A glutamate on a helix of the target, a dynein light chain from Panagrolaimomorpha, sits in the middle of this site, where a tyrosine, a threonine and an arginine of the starting nanobody converge on it. Hydrophobic side chains line the same helix, and the target's N-terminal stretch runs alongside.

Target sequence: MKALTSPTLSSSSTSSTTINDDSIEPRITIKTVETENQKLLYAQQIIRELILSGKREEKDVAAKLKQSFDKTFGGTWHCIVGTSFGANLTHLENSFLYFYVENFAVMIFKCV

Starting nanobody: DVQLVESGGGLVQAGGSLGLSCAASGTIADFNLMGWYRQAPGKQREMVATSIQGDPPIYADSAKGRFTISRDNAKNTVYLQMNSLKPEDTAVYYCNYGGSVSPTTYIRYWGQGTQVTVSS

A model of the two together, with the target as the first chain:
């Protein structure tokens, strides 16, 4: 269940109210990780913000993830995002992650 | 824990500009994000702009081309420069801090919110 709820606001002039409110967070299910946890965590942050920004078009999410991985980690990465697909591919060692965000499967990998 | 201090809200005429800032303190994780969400009366809170450490910013479509988020990592502070403001930008703007703690644990903190009002 996912609902957006606000923390209780404070009227103080320099205070913050901080609540970890997981009602806004998309549910993520990890399937296969054959890379460093750093890359998995990075991918999760990007897709959380894309989903929360309202960007849910599969091709646009895939493009952003690929672009971010190319820029941040170098090389040429590929990304597939969809609700239902089969895949058969060969990837480089230590260069594959596969997880779901809600009902979207996300596959990120490097071939060469 | 993380605490967030926001500033910069106010009243501005349509077409005007306004800058927001948000400083984070406490235990700050690597690959954290900081950014801005907003909530107008009767609407759901929506993302405006997010700076993920090490990545180009992410903008909502309504913000692209008009808003610019920037980050000062030494001060753990993000800034939102809002230009060409429109009445529909009127909302409470909330600073947001997030970070994955583990593959299965994500923590998100919210500021108190600052009112931005754009008069027509």
């Amino acid at each position: 269940m996912k609902a957006l709820t606000s923390p209780t606001l404070s009227s103080s002039s320099t205070s913050s109210t901080t609540i970890n409110d997981d009602s806004i967070e998309p549910r993520i299910t990890i399937k296969t990780v054959e890379t460093e946890n750093q890359k998995l965590l990075y991918a999760q942050q990007i897709i959380r913000e894309l989903i929360l920004s309202g960007k849910r078009e599969e091709k646009d999410v895939a493009a952003k993830l690929k672009q971010s991985f190319d820029k941040t980690f170098g090389g040429t990465w590929h990304c597939i995002v969809g609700t239902s697909f089969g895949a058969n591919l060969t990837h480089l060692e230590n260069s594959f992650l596969y997880f779901y965000v809600e009902n979207f499967a996300v596959m990120i990998f490097k071939c060469v | 824990d993380v605490q967030l201090v926001e500033s910069g809200g106010g009243l501005v005429q349509a077409g005007g500009s306004l800058g927001l800032s948000c400083a984070a303190s406490g235990t700050i994780a690597d690959f954290n994000l900081m950014g801005w969400y907003r909530q107008a009366p009767g609407k759901q809170r929506e993302m405006v702009a997010t700076s993920i450490q090490g990545d180009p910013p992410i903008y909502a479509d309504s913000a692209k081309g008009r808003f610019t988020i920037s980050r000062d990592n030494a001060k753990n502070t993000v800034y939102l420069q809002m230009n060409s403001l429109k009445p529909e930008d009127t909302a409470v703007y909330y600073c947001n801090y997030g970070g994955s703690v583990s593959p299965t644990t994500y923590i998100r903190y919210w500021g108190q919110g600052t009112q931005v009002t754009v008069s027509s």

All structures and binding effects here are computed, not measured. Numbering is sequential along each chain, with no antibody scheme. Mutations are always in the nanobody, and each round is made on and compared with the template, the best design so far.

The central glutamate is target E49, met by nanobody Y37, T50 and R108. CDR1 lies against target Q38, Y42 and Q45, and CDR2 reaches across to target K64 and S68. CDR3 spans from target L40 and L41 to the N-terminal stretch around T18 and N20.

In round 1, P56A/R108L is predicted to weaken binding sharply. In the template, R108 of CDR3 forms salt bridges with target E25 and E49 and hydrogen-bonds to N20, while P56 of CDR2 only grazes target K64 and K71. The variant cannot be placed reliably on the target. Leucine offers the acidic pair no charge, a plausible cause, though P56A may contribute.

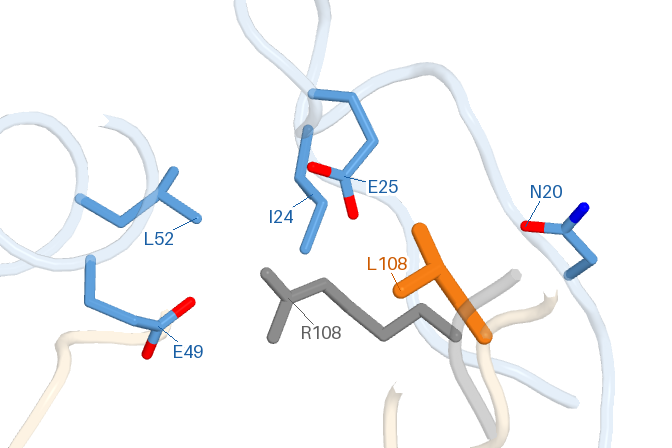
R108L laid onto the template's pose near target N20, E25 and E49, with the old side chain gray, the new one orange and target residues blue. Throughout, dashed lines are the polar contacts of just the one model drawn; the text follows the consensus of the predictions, so the two can differ.

In round 2's R108S/Y109W variant, the modelled bond with the target is far weaker than in the template, and no dependable pose emerges. Serine is too short and neutral to replace arginine's salt bridges, and tryptophan adds bulk where Y109 rests on target T18. Losing the arginine is common to both rounds so far, which suggests that it matters.

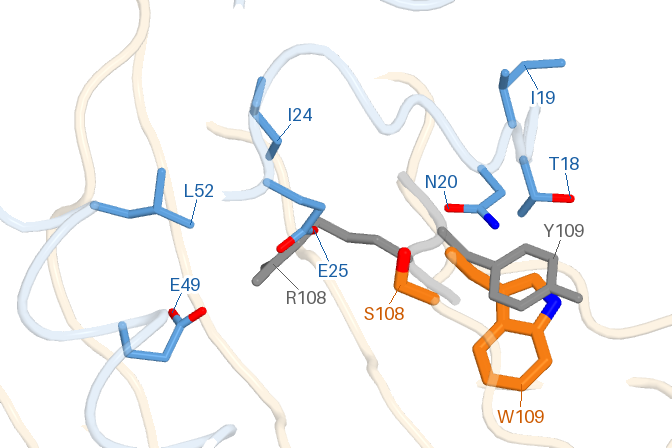
R108S/Y109W laid onto the template's pose beside target T18, N20, E25 and E49.

With F31E/G54Y in round 3, predicted binding is comparable, and the template is kept. F31 of CDR1 lies against target Q38 and Y42, its backbone bonded to Q45. Glutamate trades all this for a hydrogen bond to Q38, and nanobody Y37 loses touch with target L52. Neither residue at 54 engages the target steadily. The aromatic ring at 31 appears replaceable.

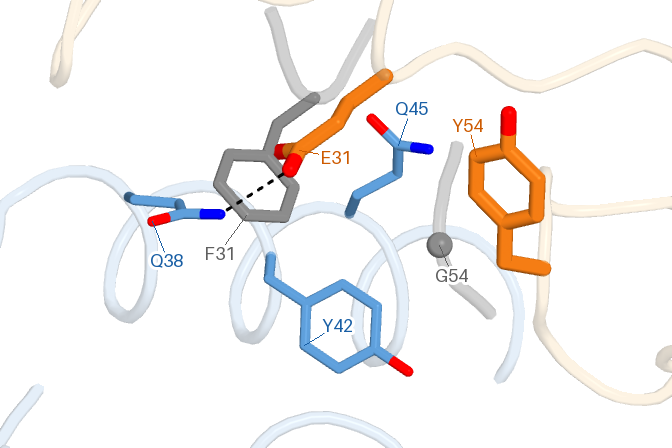
F31E/G54Y with target Q38, Y42 and Q45.

Round 4's F31W/T104I is expected to weaken binding greatly, leaving no trustworthy pose. Tryptophan may be too large for the place phenylalanine fills beside target Q38 and Y42. Isoleucine also removes a hydroxyl from CDR3, where T104 brushes target I30, and the two effects cannot be separated.

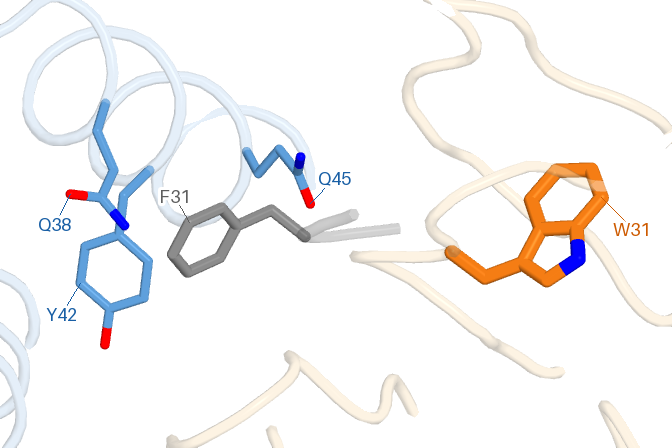
F31W laid onto the template's pose next to target Q38, Y42 and Q45.

In round 5's I107G/Y109D variant, the predicted bond is much weaker than in the template. I107 and Y109 flank the CDR3 arginine and lean on target N20 and T18, respectively. Glycine and aspartate strip away much of that surface and could loosen the loop, although the resulting complex is too uncertain to show this.

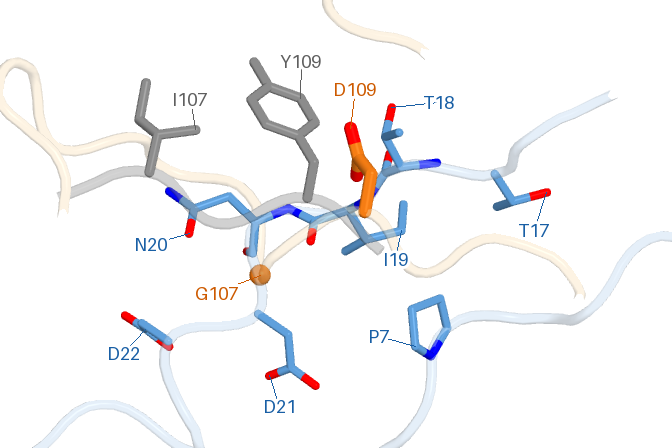
I107G/Y109D laid onto the template's pose along target T17 to D22.

If I58L/S100D is made, as in round 6, binding is likely to be far poorer, and the model finds no reliable arrangement. I58 of CDR2 sits against target L50 and K64, and leucine moves its branch point. S100 of CDR3 touches target L41, a hydrophobic neighbour that would be expected to suit aspartate poorly. Either mutation could be responsible.

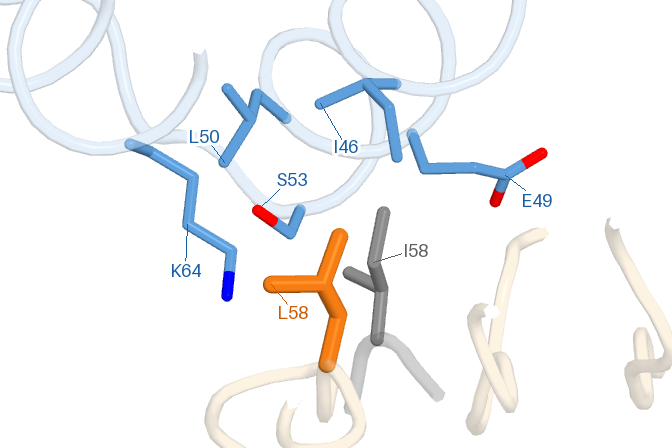
I58L among target I46, E49, L50, S53 and K64.

The computed effect of F31I/P57A in round 7 is a steep loss of binding, with no credible pose. Isoleucine replaces a flat ring with a β-branched side chain near target Q38 and Y42. P57 has no lasting target contact but may hold CDR2 in shape. Since glutamate is tolerated at 31, losing the ring is not a sufficient explanation.

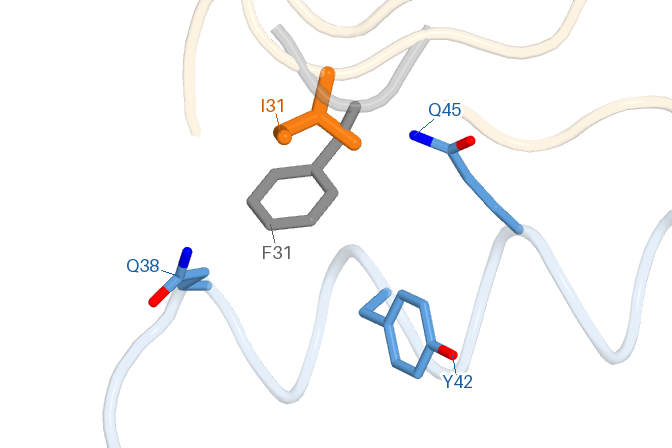
F31I laid onto the template's pose by target Q38, Y42 and Q45.

In round 8's L33P/G99Y variant, the modelled bond is stronger, and this design becomes the template. In CDR1, L33 touches target E49, whereas proline rests on Q45. Tyrosine at 99 in CDR3 only skims Q45, as glycine does. Elsewhere, nanobody P103 gains contact with target I30, and F31 leaves Q38. Both mutations restrict backbone freedom and may steady the loops, but neither can be credited alone.

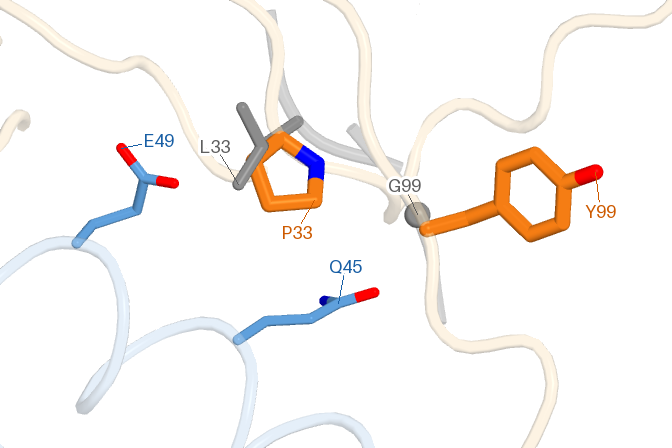
L33P/G99Y with target Q45 and E49.

With T50Y/P103Y in round 9, binding is likely to be much poorer. T50 of CDR2 fits against target E49 and hydrogen-bonds to it, while P103 of CDR3 covers target I30 and L40. Tyrosine keeps a hydroxyl at 50 but carries it much farther out, perhaps crowding the glutamate. No reliable pose is available to show which ring causes trouble.

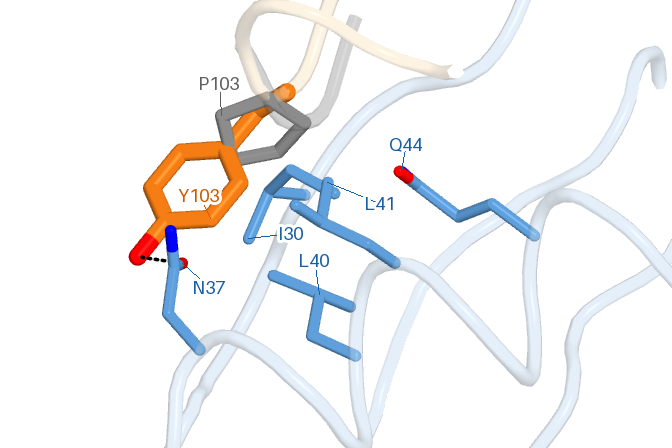
P103Y near target I30, N37, L40, L41 and Q44.

Round 10's I52L/P103A is predicted to leave binding about as is, so the template stays. I52 of CDR2 sits on target I46, which leucine only brushes, along with target K64. Alanine at 103 keeps I30, loses L40 and bonds to Q44 through its backbone, while nanobody F31 gains packing against target Q45. These small gains and losses may cancel.

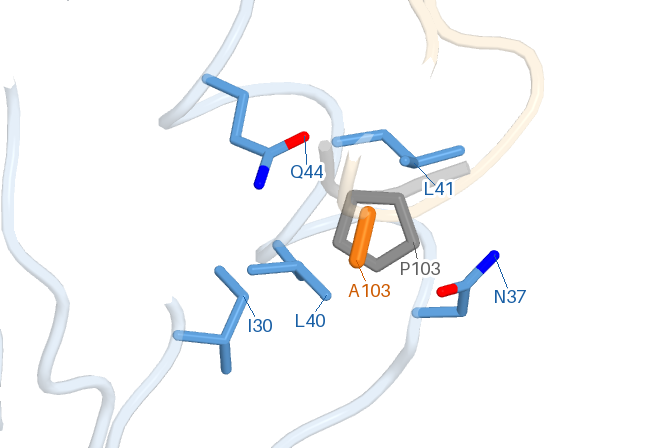
P103A beside target I30, L40 and Q44.

In round 11's P103Y/Y109M variant, the computed bond is about as strong as in the template, which is retained. Tyrosine at 103 gives up target I30 but keeps L40, hydrogen-bonds to N37 and makes a backbone bond to Q44. Methionine loses the contact of Y109 with target T17. Nanobody N32 gains a hydrogen bond to target Q45, and D55 loses its salt bridge to target K64. Tyrosine can thus fit at 103, which points to T50Y as the likelier problem in round 9.

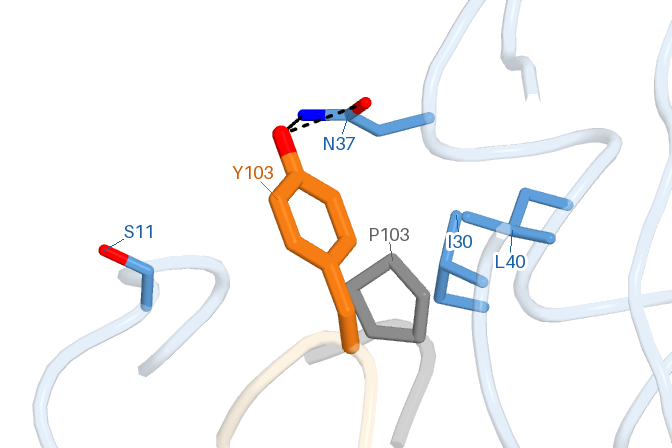
P103Y with target I30, N37 and L40, the old binder laid onto the new pose.

If P33H/Y109F is made, as in round 12, binding is likely to be far poorer, and the nanobody's placement becomes uncertain. Histidine puts a larger, polar ring where proline meets target Q45 and frees the backbone. Phenylalanine only removes a hydroxyl near target T17. Because methionine is tolerated at 109, P33H is the stronger suspect.

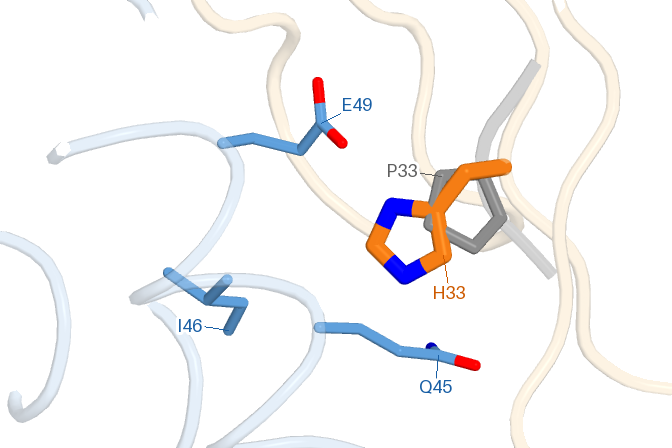
P33H laid onto the template's pose near target Q45, I46 and E49.

In round 13, F31L/D55S is predicted to strengthen binding greatly, and the variant becomes the template. F31 by now holds only its backbone bond to target Q45. Leucine keeps that bond and settles against target Y42 and T72. In CDR2, serine preserves aspartate's hydrogen bond to target S68 but gives up packing there and the salt bridge to target K64. Nanobody P56 also loses its backbone bond to that lysine.

New hydrogen bonds link nanobody N32 and the S100 backbone to target Q45, and the Q53 backbone to target Y42. The two smaller side chains may let the loops seat better on the helix, though their separate shares are unknown.

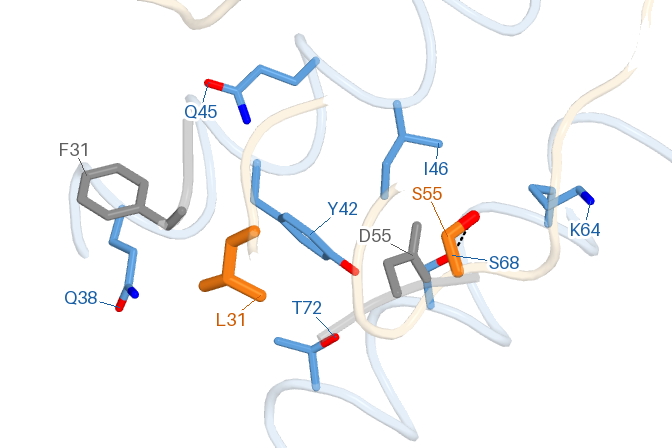
F31L/D55S with target Y42, Q45, K64, S68 and T72.

In round 14's T50R/T104I variant, the predicted bond is far weaker than in the template, with no convincing pose. Arginine might seem a natural partner for target E49, but it is much longer than the threonine bonded there, and nanobody R108 already supplies a positive charge. T104 has no stable target contact, yet T104I also features in round 4's loss, so crowding at 50 is only one possibility.

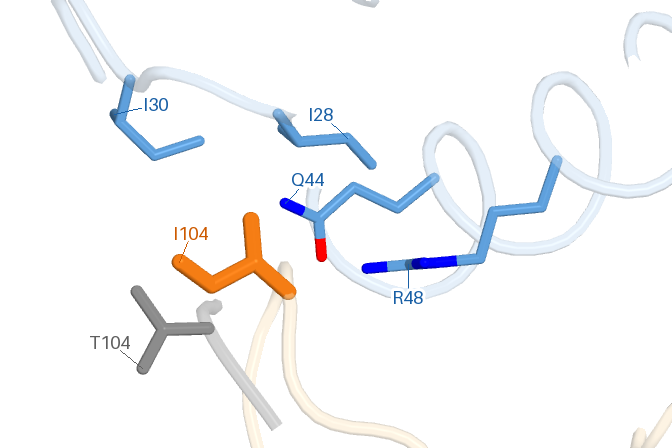
T104I laid onto the template's pose near target I28, I30, Q44 and R48.

With G54I/I58H in round 15, binding is likely to be much poorer, and the complex cannot be modelled with confidence. G54 of CDR2 lies lightly against target Y42 and the helix from Q67 to T72, where a branched side chain could strain the turn. Histidine makes position 58 more polar where isoleucine covers target E49 and L50. Both are plausible costs.

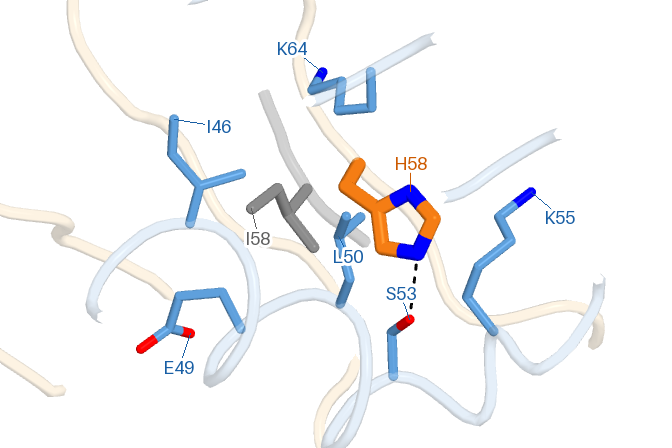
I58H near target I46, E49, L50 and K64.

Round 16's G54R/Y99F is expected to weaken binding, despite added contacts. Arginine reaches target K71 and T72 and hydrogen-bonds to the K71 backbone, and nanobody P56 and I58 pick up target K64. Phenylalanine skims target Q45 just as tyrosine does. The contacts do not explain the decline. A positive charge beside lysine, or the loss of glycine or the hydroxyl, might account for it.

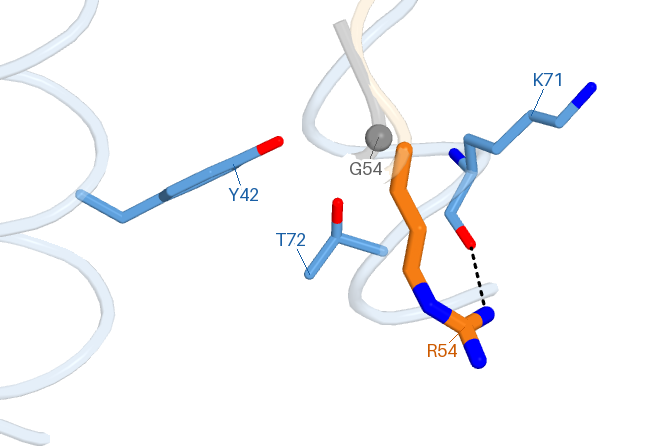
G54R with target Y42, K71 and T72.

In round 17's Y106G/Y109E variant, the modelled bond is far weaker than in the template, and the pose is unresolved. Y106 of CDR3 lies along target R48 and bonds to N20 through its backbone, while Y109 rests on T18. Removing both rings probably costs packing and loop stability. As in round 5, a glycine comes with an acid at 109, so their effects remain entangled.

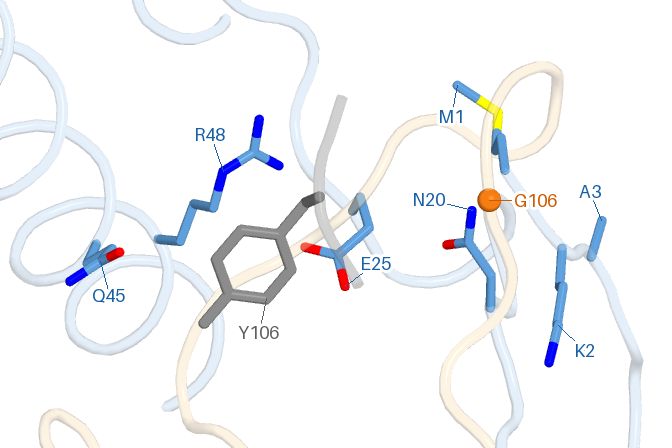
Y106G laid onto the template's pose near target N20, E25, Q45 and R48.

If S55D/R108Y is made, as in round 18, binding is likely to be far poorer. The pose shifts. Tyrosine touches target D21 and I24 and hydrogen-bonds to E25, but the salt bridges to E25 and E49 are gone, and its backbone pairs with T18 instead of I19. Aspartate at 55 bonds to target Y42 and S68, while nanobody Q53 loses its bond to Y42. New backbone bonds to target S15 and N20 apparently do not compensate. This again implicates the arginine, although undoing D55S may also cost something.

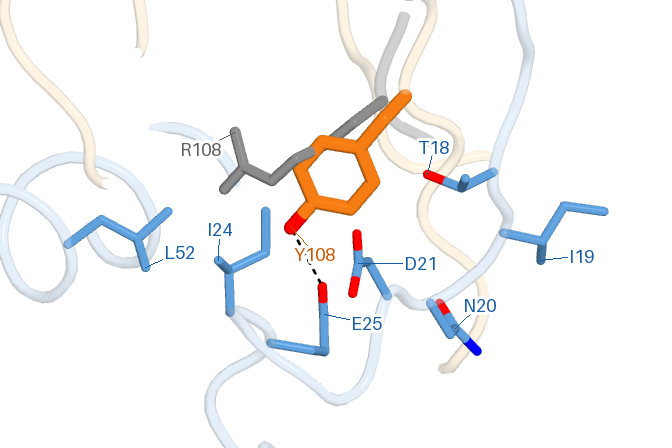
R108Y with target T18, I19, D21, I24 and E25.

The best design overall comes from round 13 and carries F31L/L33P/D55S/G99Y. It has a confidently modelled interface and is predicted to bind far better than the start.

Final nanobody: DVQLVESGGGLVQAGGSLGLSCAASGTIADLNPMGWYRQAPGKQREMVATSIQGSPPIYADSAKGRFTISRDNAKNTVYLQMNSLKPEDTAVYYCNYGYSVSPTTYIRYWGQGTQVTVSS

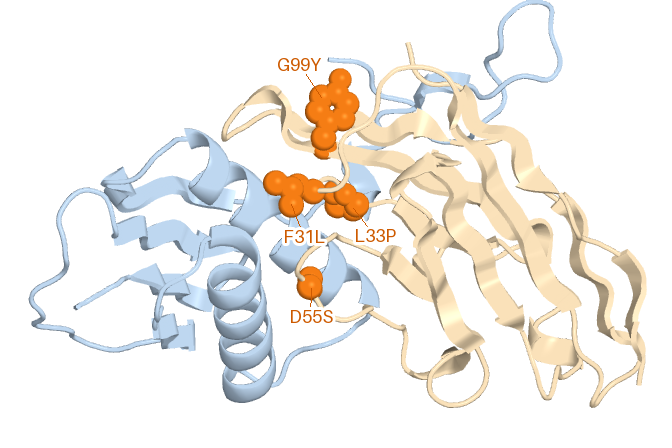
The whole final complex, with the target pale blue, the nanobody pale orange and side chains that differ from the start as orange spheres.

For this target, the predictions favor an arginine at nanobody 108 to bridge target E25 and E49, with a small hydrogen-bonding threonine at 50 and Y37 also meeting E49. Along the helix, they favor leucine at 31 against target Y42 and T72 together with serine at 55 for S68, and proline at 33 over Q45 together with tyrosine at 99. Isoleucines at 52 and 58 cover target I46 and L50, Y106 lies on target R48, and backbone bonds from the nanobody's 106 to 110 segment hold the target's N-terminal stretch. Position 103 is more permissive, accepting proline, alanine or tyrosine.

The predictions argue against replacing R108, enlarging 50, putting histidine at 33, changing I58, or stripping the side chains at 106 and 107 while making 109 acidic. Bulk at 54 brings no predicted gain. Because every mutation is tested with a partner, these preferences are firmest where several rounds agree, as they do for the arginine.